The starting design is a 67-residue helical minibinder that lies against its target, a SnoaL-like domain-containing protein from Rhizorhabdus, mainly through its third helix.

Target: MSDPHNLKLVERVIGAWKTRDSQVFFELFHHDVVYDDVPLGKVMKGHDQFREFYETSIVAFPDIAMTLVAATADAKAGGAEWTLSGTFTGETELLGKPTGKRFEIRGASFLRFEDGKISYLADYWDMVALSTQLGIGG

Starting binder: SEEEILEAFQSMSDEELRAAFAKYSREHERLAESGEDPERLEVVKRLLIRLDFLIRVHEQAALRAAQ

Backbone model:
């Protein structure tokens, strides 16, 4: 059974990536949110750890944007299909020296909801596609 | 230098990357226990971050090639 409130949370969190404003995420995230970037093996717990992850992403990709392809949500859980895009222009510890290359990859998220907020979000995406498009790794 | 080592990782095979990860993991543990060289500890942490990323890329590429 669809849940309009939770569906809106999914739509808004996907749209938040391009805003360059971490406060947009914190309006949507439970204070105890767990954000799991599965391909990277990184788990961020709470607003502060997610802020650091998001800000690092902006350093690497100042034009980062996530575009929603499809979404669904019920009272307990939700899902999204999306594309993520950006241009690698900033150096980070994870990715190294920027190559100036643009990427666009597909991915999906699984979400859980608590107290009208996102309490858990796991991202699944193609790490080989990212590294190939950015001209890094082997 | 740190930059030279990081650059070398880009051309390593999966086996070489895993060996480097094991080597630097042992050094990380030793440095963390001793506390005597905090600058070297931070360098080793950065090397491990890059190695973990590259190993994960290689693992996913290997799964794809098995298709």
């Amino acid at each position: 059974m669809s849940d309009p409130h939770n569906l809106k949370l999914v739509e808004r969190v996907i749209g938040a990536w391009k805003t360059r404003d971490s406060q947009v995420f914190f309006e949507l995230f439970h204070h105890d949110v767990v954000y799991d970037d599965v391909p990277l093996g990184k788990v961020m717990k709470g607003h502060d750890q997610f802020r650091e992850f998001y800000e690092t992403s902006i350093v690497a990709f100042p034009d980062i944007a996530m575009t929603l392809v499809a979404a669904t949500a019920d009272a307990k859980a939700g899902g999204a299909e999306w594309t993520l895009s950006g241009t690698f222009t900033g150096e980070t510890e994870l990715l190294g020296k920027p190559t100036g290359k643009r990427f666009e990859i597909r991915g999906a998220s699984f979400l859980r909801f608590e107290d009208g907020k996102i309490s858990y979000l796991a991202d699944y995406w193609d790490m080989v596609a990212l590294s190939t498009q950015l001209g890094i790794g082997g | 230098s740190e930059e030279e080592i990081l650059e070398a990782f880009q051309s390593m095979s999966d086996e070489e990357l895993r060996a480097a990860f094991a080597k630097y993991s042992r050094e990380h543990e030793r440095l963390a226990e001793s506390g005597e060289d905090p600058e070297r500890l931070e360098v080793v942490k950065r090397l491990l971050i890059r190695l973990d990323f590259l190993i994960r890329v290689h693992e996913q590429a290997a799964l794809r090639a098995a298709q």

On that helix, binder Phe53 sits among the target's hydrophobic Leu40, Leu94, Leu95, Met127 and Ile136. Binder Arg50 and Arg56 hydrogen-bond to the target backbone, and Arg64 forms a salt bridge with target Asp126. The binder's first helix adds contacts through Glu3 and Gln10.

All structures and binding effects here are computed, not measured, and may be mistaken. Every swap is made in the binder, and each mutant is built from and compared with the best design so far, called the reference.

## Mutant 1: K45R

Lys45, on the third helix, has no steady target contact. True or false: K45R is predicted to favor binding.

Result: True. Arg45 forms a salt bridge with target Glu93, probably helped by its longer reach and broad charged tip. This mutant becomes the reference.

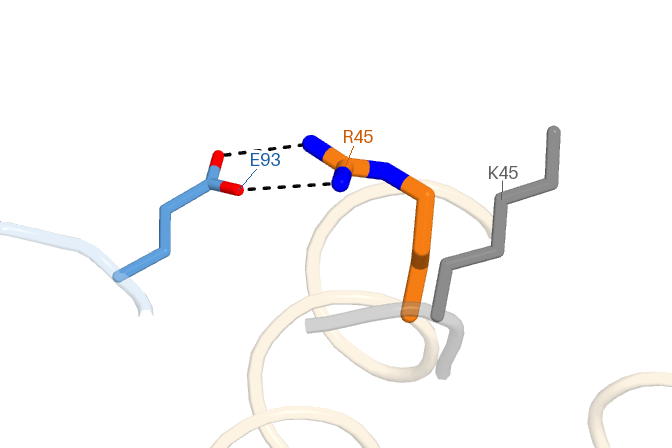
K45R near target Glu93, with the old side chain gray, the new one orange and target residues blue. Only one of the repeated predictions is pictured each time, with dashes for its possible hydrogen bonds; the description keeps to bonds found in a majority of the models.

## Mutant 2: E3K/R46T/H58S

Glu3 pairs with target Lys97, Arg46 rests on target Glu93, and His58 grazes target Gly138. Judge this mutant: does predicted binding drop?

Result: Yes, it drops. Lys3 and Ser58 lack steady contacts, Thr46 only brushes Glu93, and binder Gln10 and Gln60 also lose contacts. Reversing the charge facing Lys97 may hurt, though no swap is tested alone.

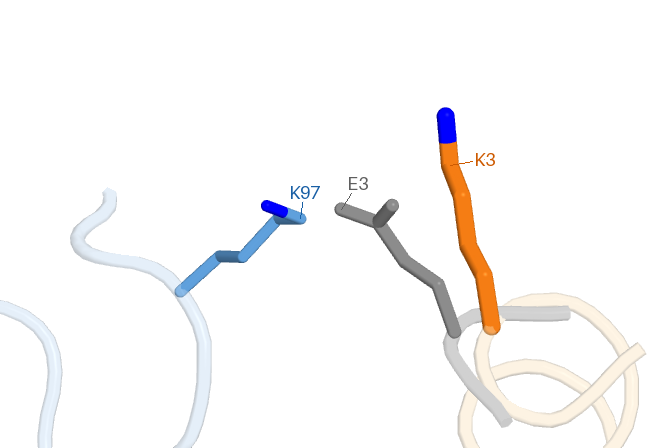
E3K beside target Lys97.

## Mutant 3: Q10K

Gln10 hydrogen-bonds to the backbone of target Gly137. Can you tell whether Q10K damages the modelled interface?

Result: No, binding likely holds. Lys10 gives up the bond and skims target Gly135 and Ile136, suggesting the bond matters little here. The reference stays.

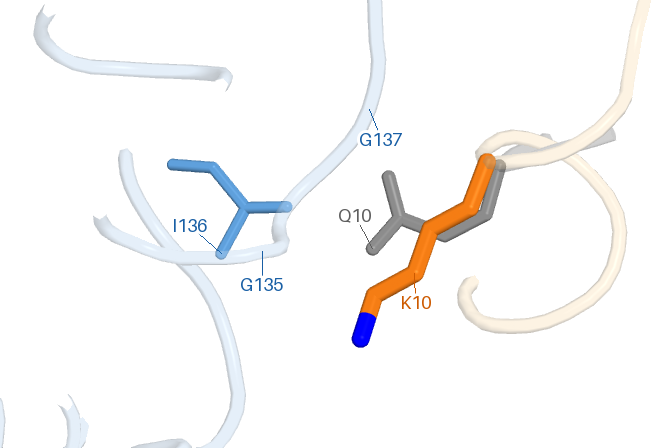
Q10K with target Gly135, Ile136 and Gly137.

## Mutant 4: Q60V

Gln60, late in the third helix, leans on target Met127. True or false: Q60V is expected to favor binding.

Result: False; it is predicted to weaken binding. Val60 touches target Val128 instead. A short, branched, nonpolar side chain may be a poor substitute for glutamine's flexible reach.

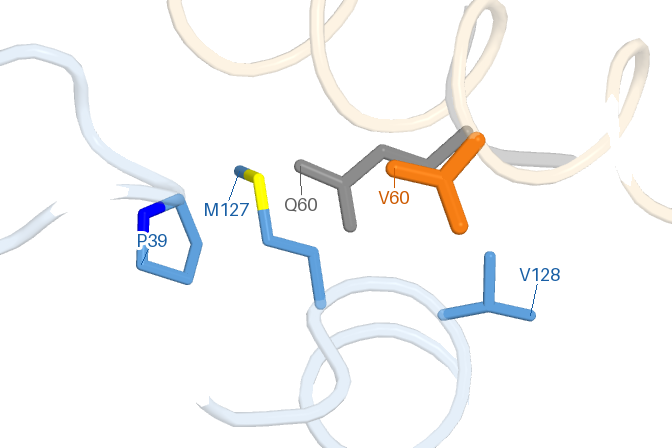
Q60V with target Pro39, Met127 and Val128.

## Mutant 5: R50D

Arg50 hydrogen-bonds to the backbone of target Leu94. Does computed binding drop with R50D?

Result: Yes, steeply, and no reliable binding pose emerges. Aspartate cannot donate that bond, and its negative charge may clash with target Glu93.

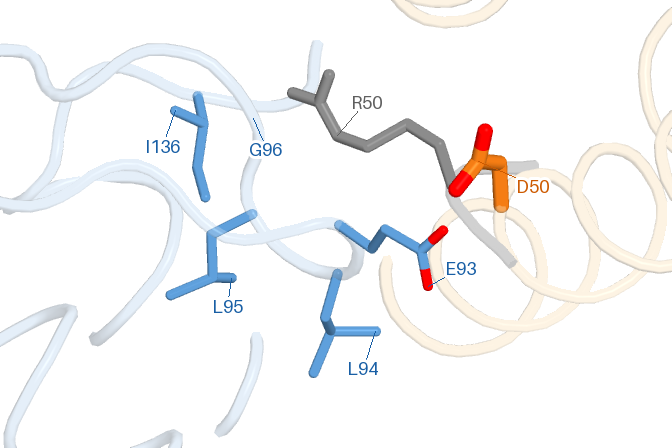
R50D by the target loop from Glu93 to Gly96.

## Mutant 6: H58Y

His58 makes only glancing contact with target Gly138. Would you expect H58Y to damage the interface?

Result: Yes, binding likely suffers. Tyr58 finds no steady partner, but losing so faint a contact does not readily explain the decline.

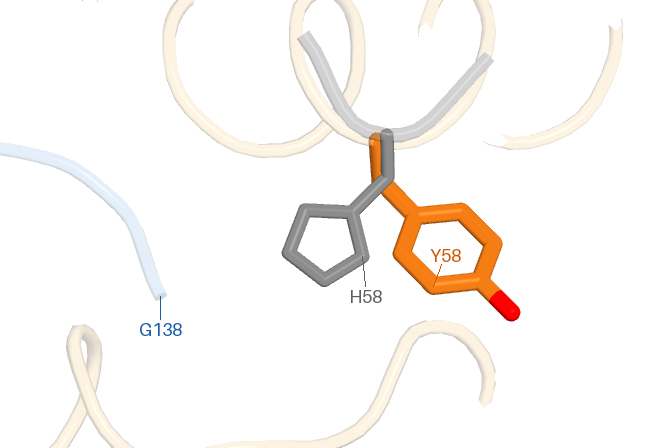
H58Y near target Gly138.

## Mutant 7: R50V

Valine now replaces Arg50, the hydrogen-bond donor to target Leu94. True or false: R50V is predicted to favor binding.

Result: False; predicted binding is far weaker, and the binder cannot be placed with confidence. Since valine is uncharged, repulsion cannot be the whole story at this position. Arginine's length and bonding tip probably matter.

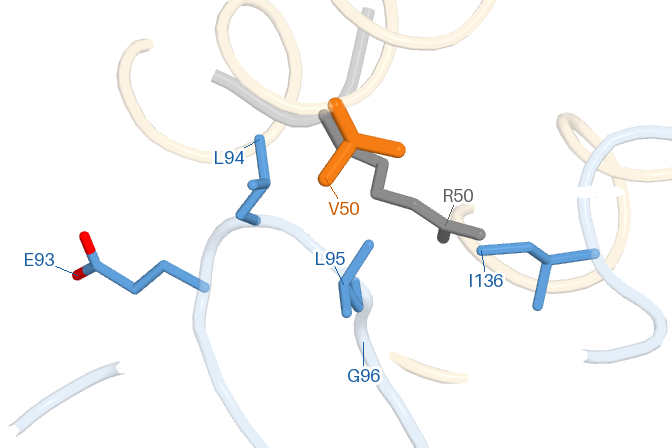
R50V with target Glu93, Leu94, Leu95 and Ile136.

## Mutant 8: Q10E/I49V/R50Q

Gln10 and Arg50 bond to the target backbone at Gly137 and Leu94 respectively, while Ile49 lies against target Glu93 and Leu94. Judge the combination: does predicted binding fall?

Result: Yes, it falls sharply. Glu10 merely touches Gly137, yet Val49 keeps both neighbors and Gln50 bonds to the backbones of Glu93 and Leu94. The contacts explain little. Arginine's positive charge may be missed, but the swaps cannot be separated.

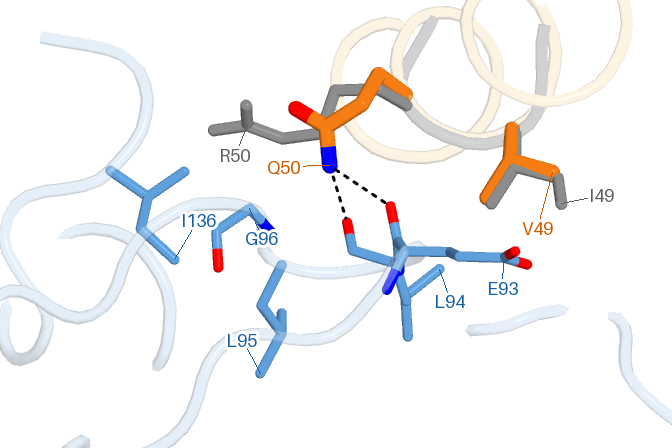
R50Q and I49V by target Glu93, Leu94 and Leu95.

## Mutant 9: E3D/D52W/R56I

Glu3 pairs with target Lys97, and Asp52 brushes target Leu40. Arg56 bonds to Leu40's backbone and lies against both Leu40 and target Met127. Can you say whether these swaps harm the modelled interface?

Result: Yes, binding likely suffers badly, with no dependable pose. Losing Arg56's bond or crowding in a tryptophan could each contribute.

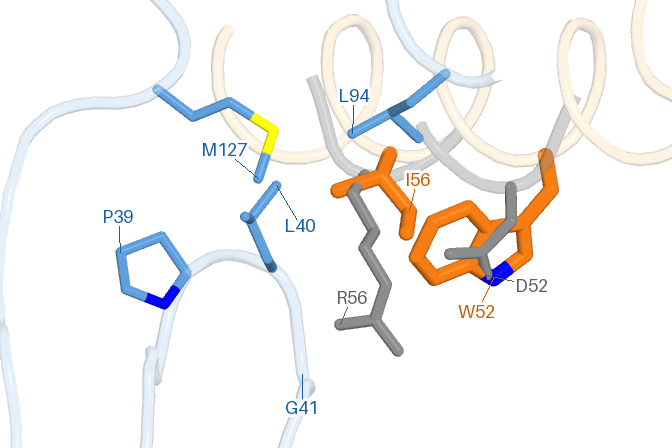
R56I and D52W with target Pro39, Leu40, Gly41, Leu94 and Met127.

## Mutant 10: F53W

Phe53 nestles among target Leu40, Leu94, Leu95, Met127 and Ile136. True or false: F53W is computed to favor binding.

Result: True. Trp53 keeps those neighbors, reaches target Leu130 and Ser131, and hydrogen-bonds to Ser131. The larger ring probably fills the pocket better while offering an NH that phenylalanine lacks. Binder Arg50 gains a backbone bond to Leu95 and contact with Ile136, although Gln10 loses its hydrogen bond and Arg46 leaves Glu93. This mutant becomes the reference.

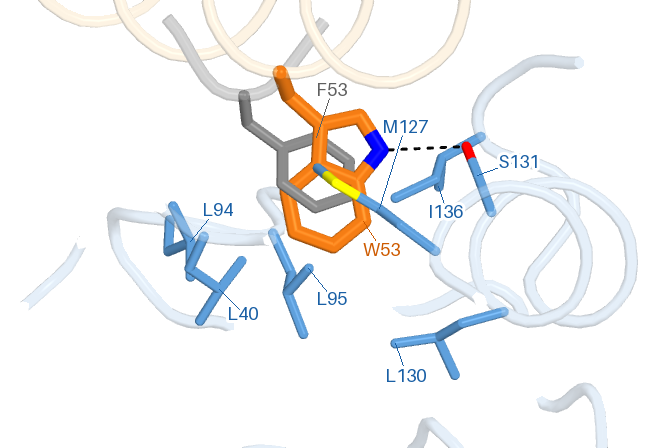
F53W among target Leu40, Leu94, Leu95, Met127, Leu130, Ser131 and Ile136.

## Mutant 11: L54R

Leu54, next to the tryptophan, rests on target Gly137. Does predicted binding drop with L54R?

Result: Yes, by a wide margin. Arg54 bonds to the backbone of target Ile136, but binder Gln10 loses its contacts, Arg50 loses its bond to target Leu95, and binder Glu42 sits near the like-charged target Glu93. The new bond seems to come at its neighbors' expense.

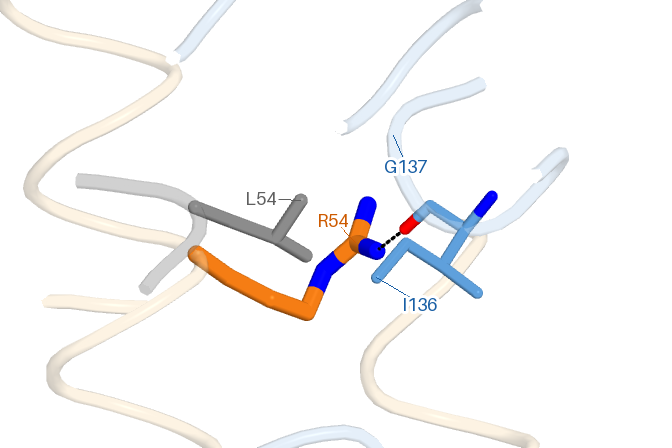
L54R with target Ile136 and Gly137.

## Mutant 12: W53I

Trp53 occupies the target's hydrophobic pocket and bonds to Ser131 there. Would you expect W53I to damage the interface?

Result: Yes, predicted binding suffers severely, and no trustworthy pose remains. Hydrophobicity alone appears insufficient, as isoleucine lacks the broad ring of either phenylalanine or tryptophan.

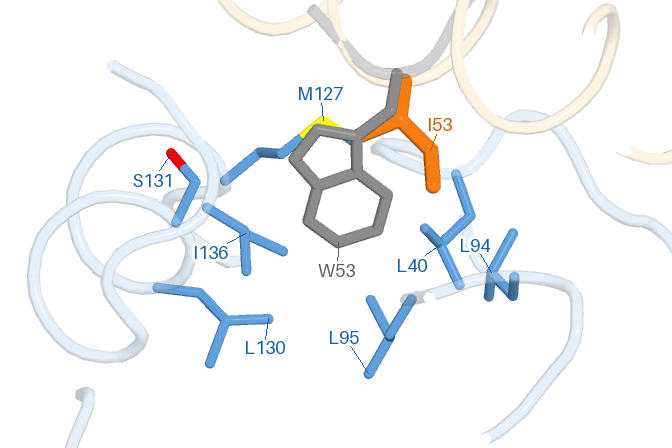
W53I among target Leu40, Leu94, Leu95, Met127, Leu130, Ser131 and Ile136.

## Mutant 13: Q10R

Gln10 now lies against target Ile136 and Gly137. True or false: Q10R is predicted to favor binding.

Result: False; it is expected to weaken binding. Arg10 bonds to the backbones of target Gly135 and Gly137, but binder Arg50 leaves Ile136 and binder Glu42 approaches target Glu93. Those shifts may outweigh the new bonds.

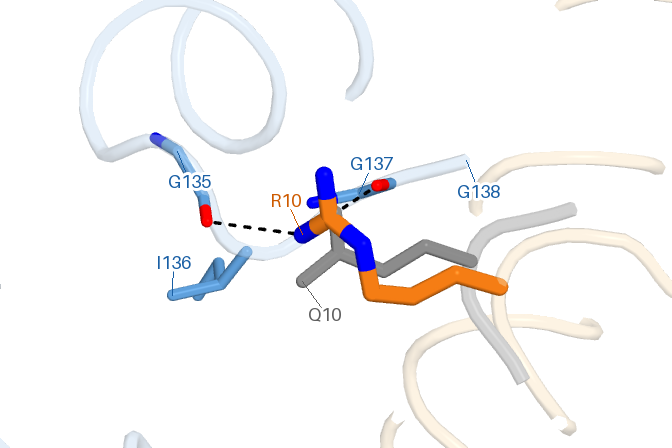
Q10R along the target's tail, Gly135 to Gly138.

## Mutant 14: L47K/W53F/R64Q

Leu47 has no steady partner, Trp53 fills the pocket, and Arg64 pairs with target Asp126. Judge this mutant: does computed binding drop?

Result: Yes, it drops. Lys47 stays unengaged, and Gln64 trades the salt bridge for a hydrogen bond while touching target Val128. Phe53 loses target Leu130 and Ser131, and binder Arg50 loses its hold on target Leu95 and Ile136. Undoing F53W plausibly contributes, though the other swaps may too.

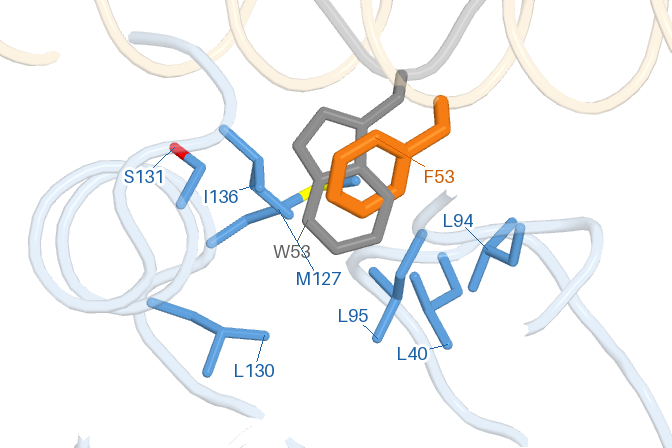
W53F among target Leu40, Leu94, Leu95, Met127, Leu130, Ser131 and Ile136.

## Mutant 15: R45K

Arg45 forms a salt bridge with target Glu93. Can you tell whether R45K harms the modelled interface?

Result: No, binding likely holds, even though Lys45 makes no steady contact. The bridge's value apparently depends on the rest of the design. The reference keeps Arg45.

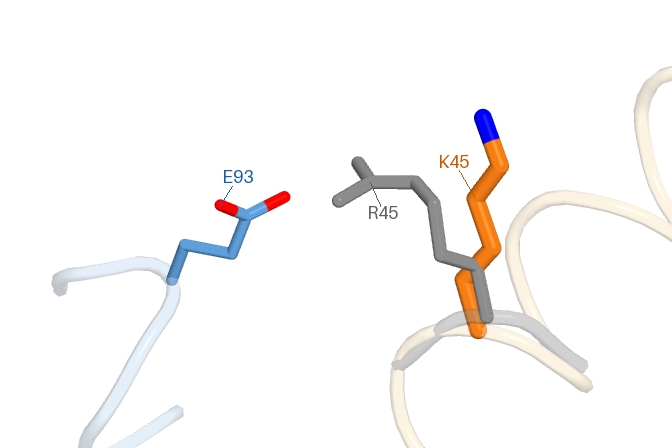
R45K near target Glu93.

## Mutant 16: Q60I

Gln60 now bonds to the backbone of target Pro39 and touches target Met127. True or false: Q60I is expected to favor binding.

Result: False; predicted binding weakens. Ile60 contacts target Met127 and Val128 but cannot hydrogen-bond through its side chain. As with valine, a branched hydrophobe seems ill suited here.

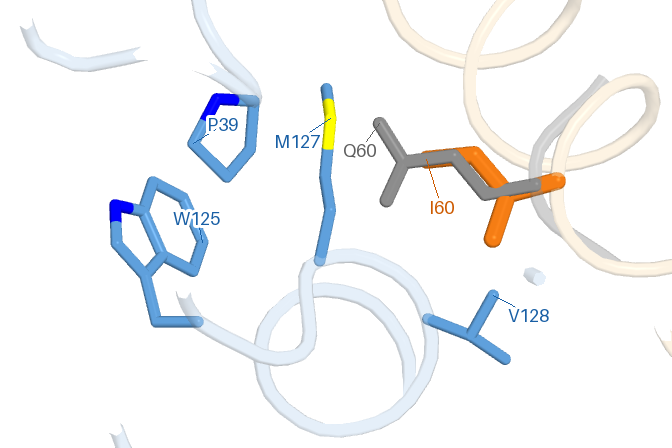
Q60I with target Pro39, Trp125, Met127 and Val128.

## Mutant 17: Q10K/S13N/E59A

Gln10 rests on target Ile136 and Gly137. Neither Ser13, in a loop, nor Glu59, on the third helix, has a steady target contact. Does predicted binding drop with these swaps?

Result: No, it climbs. Lys10 keeps both neighbors and bonds to the backbone of target Gly135, while Asn13 and Ala59 stay unengaged. Binder Gln60 exchanges its bond to target Pro39 for backbone bonds to target Trp125 and Met127, and touches Asp126. That rearrangement may help, but no single swap can take the credit, and Q10K alone was neutral earlier. All three carry into the new reference.

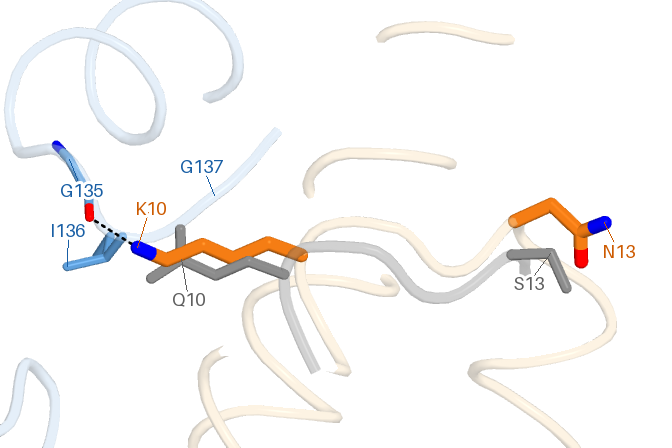
Q10K and S13N with target Gly135, Ile136 and Gly137.

## Mutant 18: R45K

Arg45 still pairs with target Glu93 in this reference. Would you expect R45K to damage the interface here?

Result: Yes, binding likely suffers. The bridge disappears, and distant binder Gln60 loses its newly gained contacts with target Trp125, Asp126 and Met127. Arg45 may help steady this particular pose, which could explain why the same swap was tolerated before.

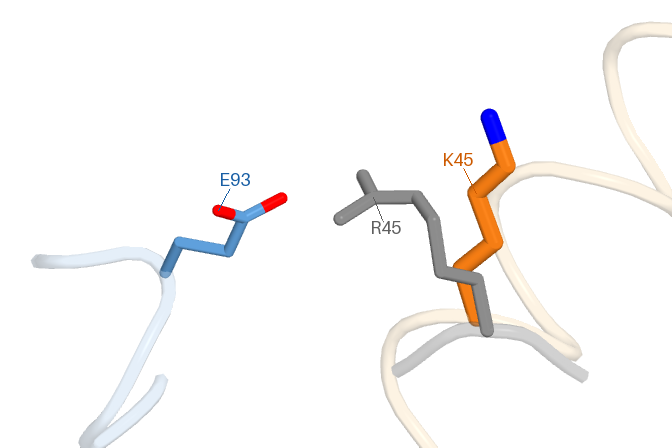
R45K beside target Glu93.

## Mutant 19: K10L/R56I/Q60V

Lys10 bonds to the target backbone at Gly135, Arg56 at Leu40, and Gln60 at Trp125, Met127 and Val128. True or false: this mutant is predicted to favor binding.

Result: False; predicted binding is far weaker, with no convincing pose. None of the replacement side chains can make those bonds, a likely cause, though each swap's share is unknown.

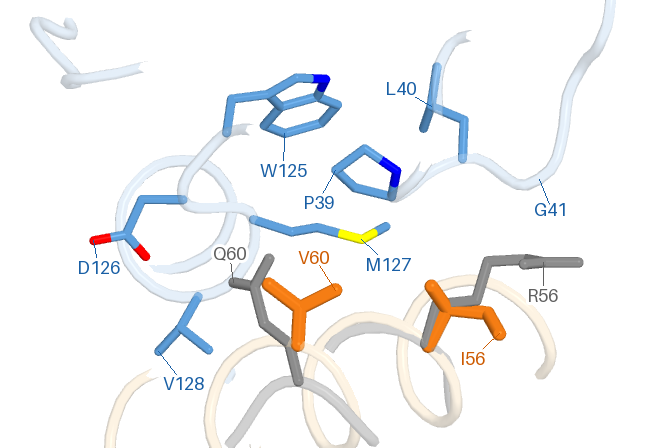
Q60V and R56I, laid onto the reference's pose, with target Pro39 to Gly41 and Trp125 to Val128.

## What the predictions favor

The best design is mutant 17, carrying Q10K/S13N/K45R/F53W/E59A. It has a confidently modelled interface and is predicted to bind far better than the start.

Final binder: SEEEILEAFKSMNDEELRAAFAKYSREHERLAESGEDPERLEVVRRLLIRLDWLIRVHAQAALRAAQ

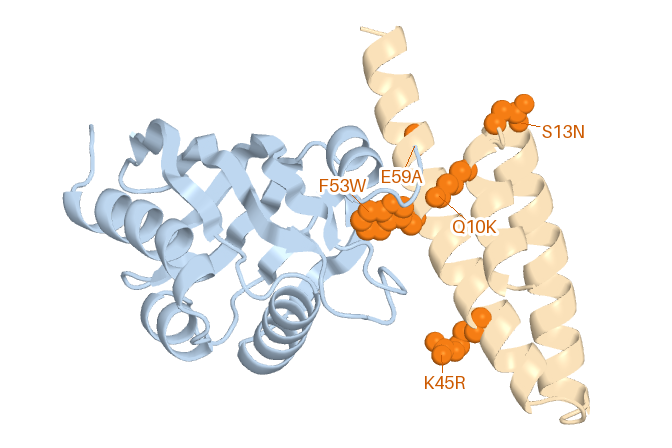
The final complex, with the target pale blue, the binder pale orange and side chains that differ from the start as orange spheres.

The predictions favor a large aromatic at binder position 53, ideally tryptophan, which fills the target's hydrophobic pocket and bonds to Ser131. Binder Ile49, Leu54 and Val57 supply nonpolar contact around it.

Beyond that core, they favor long polar side chains that reach the target backbone, especially Arg50 at Leu95 and Gln60 around Trp125 to Val128. Arg56 and Lys10 fit this pattern, although their benefit is never isolated. At the edges, binder Arg45, Glu3 and Arg64 meet opposite charges on target Glu93, Lys97 and Asp126. Only Arg45 is tested alone, and its value varies with context.

The computed results argue against shortening Arg50, placing isoleucine at 53, using branched hydrophobes at 60, or putting tyrosine at 58. They also disfavor arginine at 10 or 54, where new hydrogen bonds come with lost contacts nearby.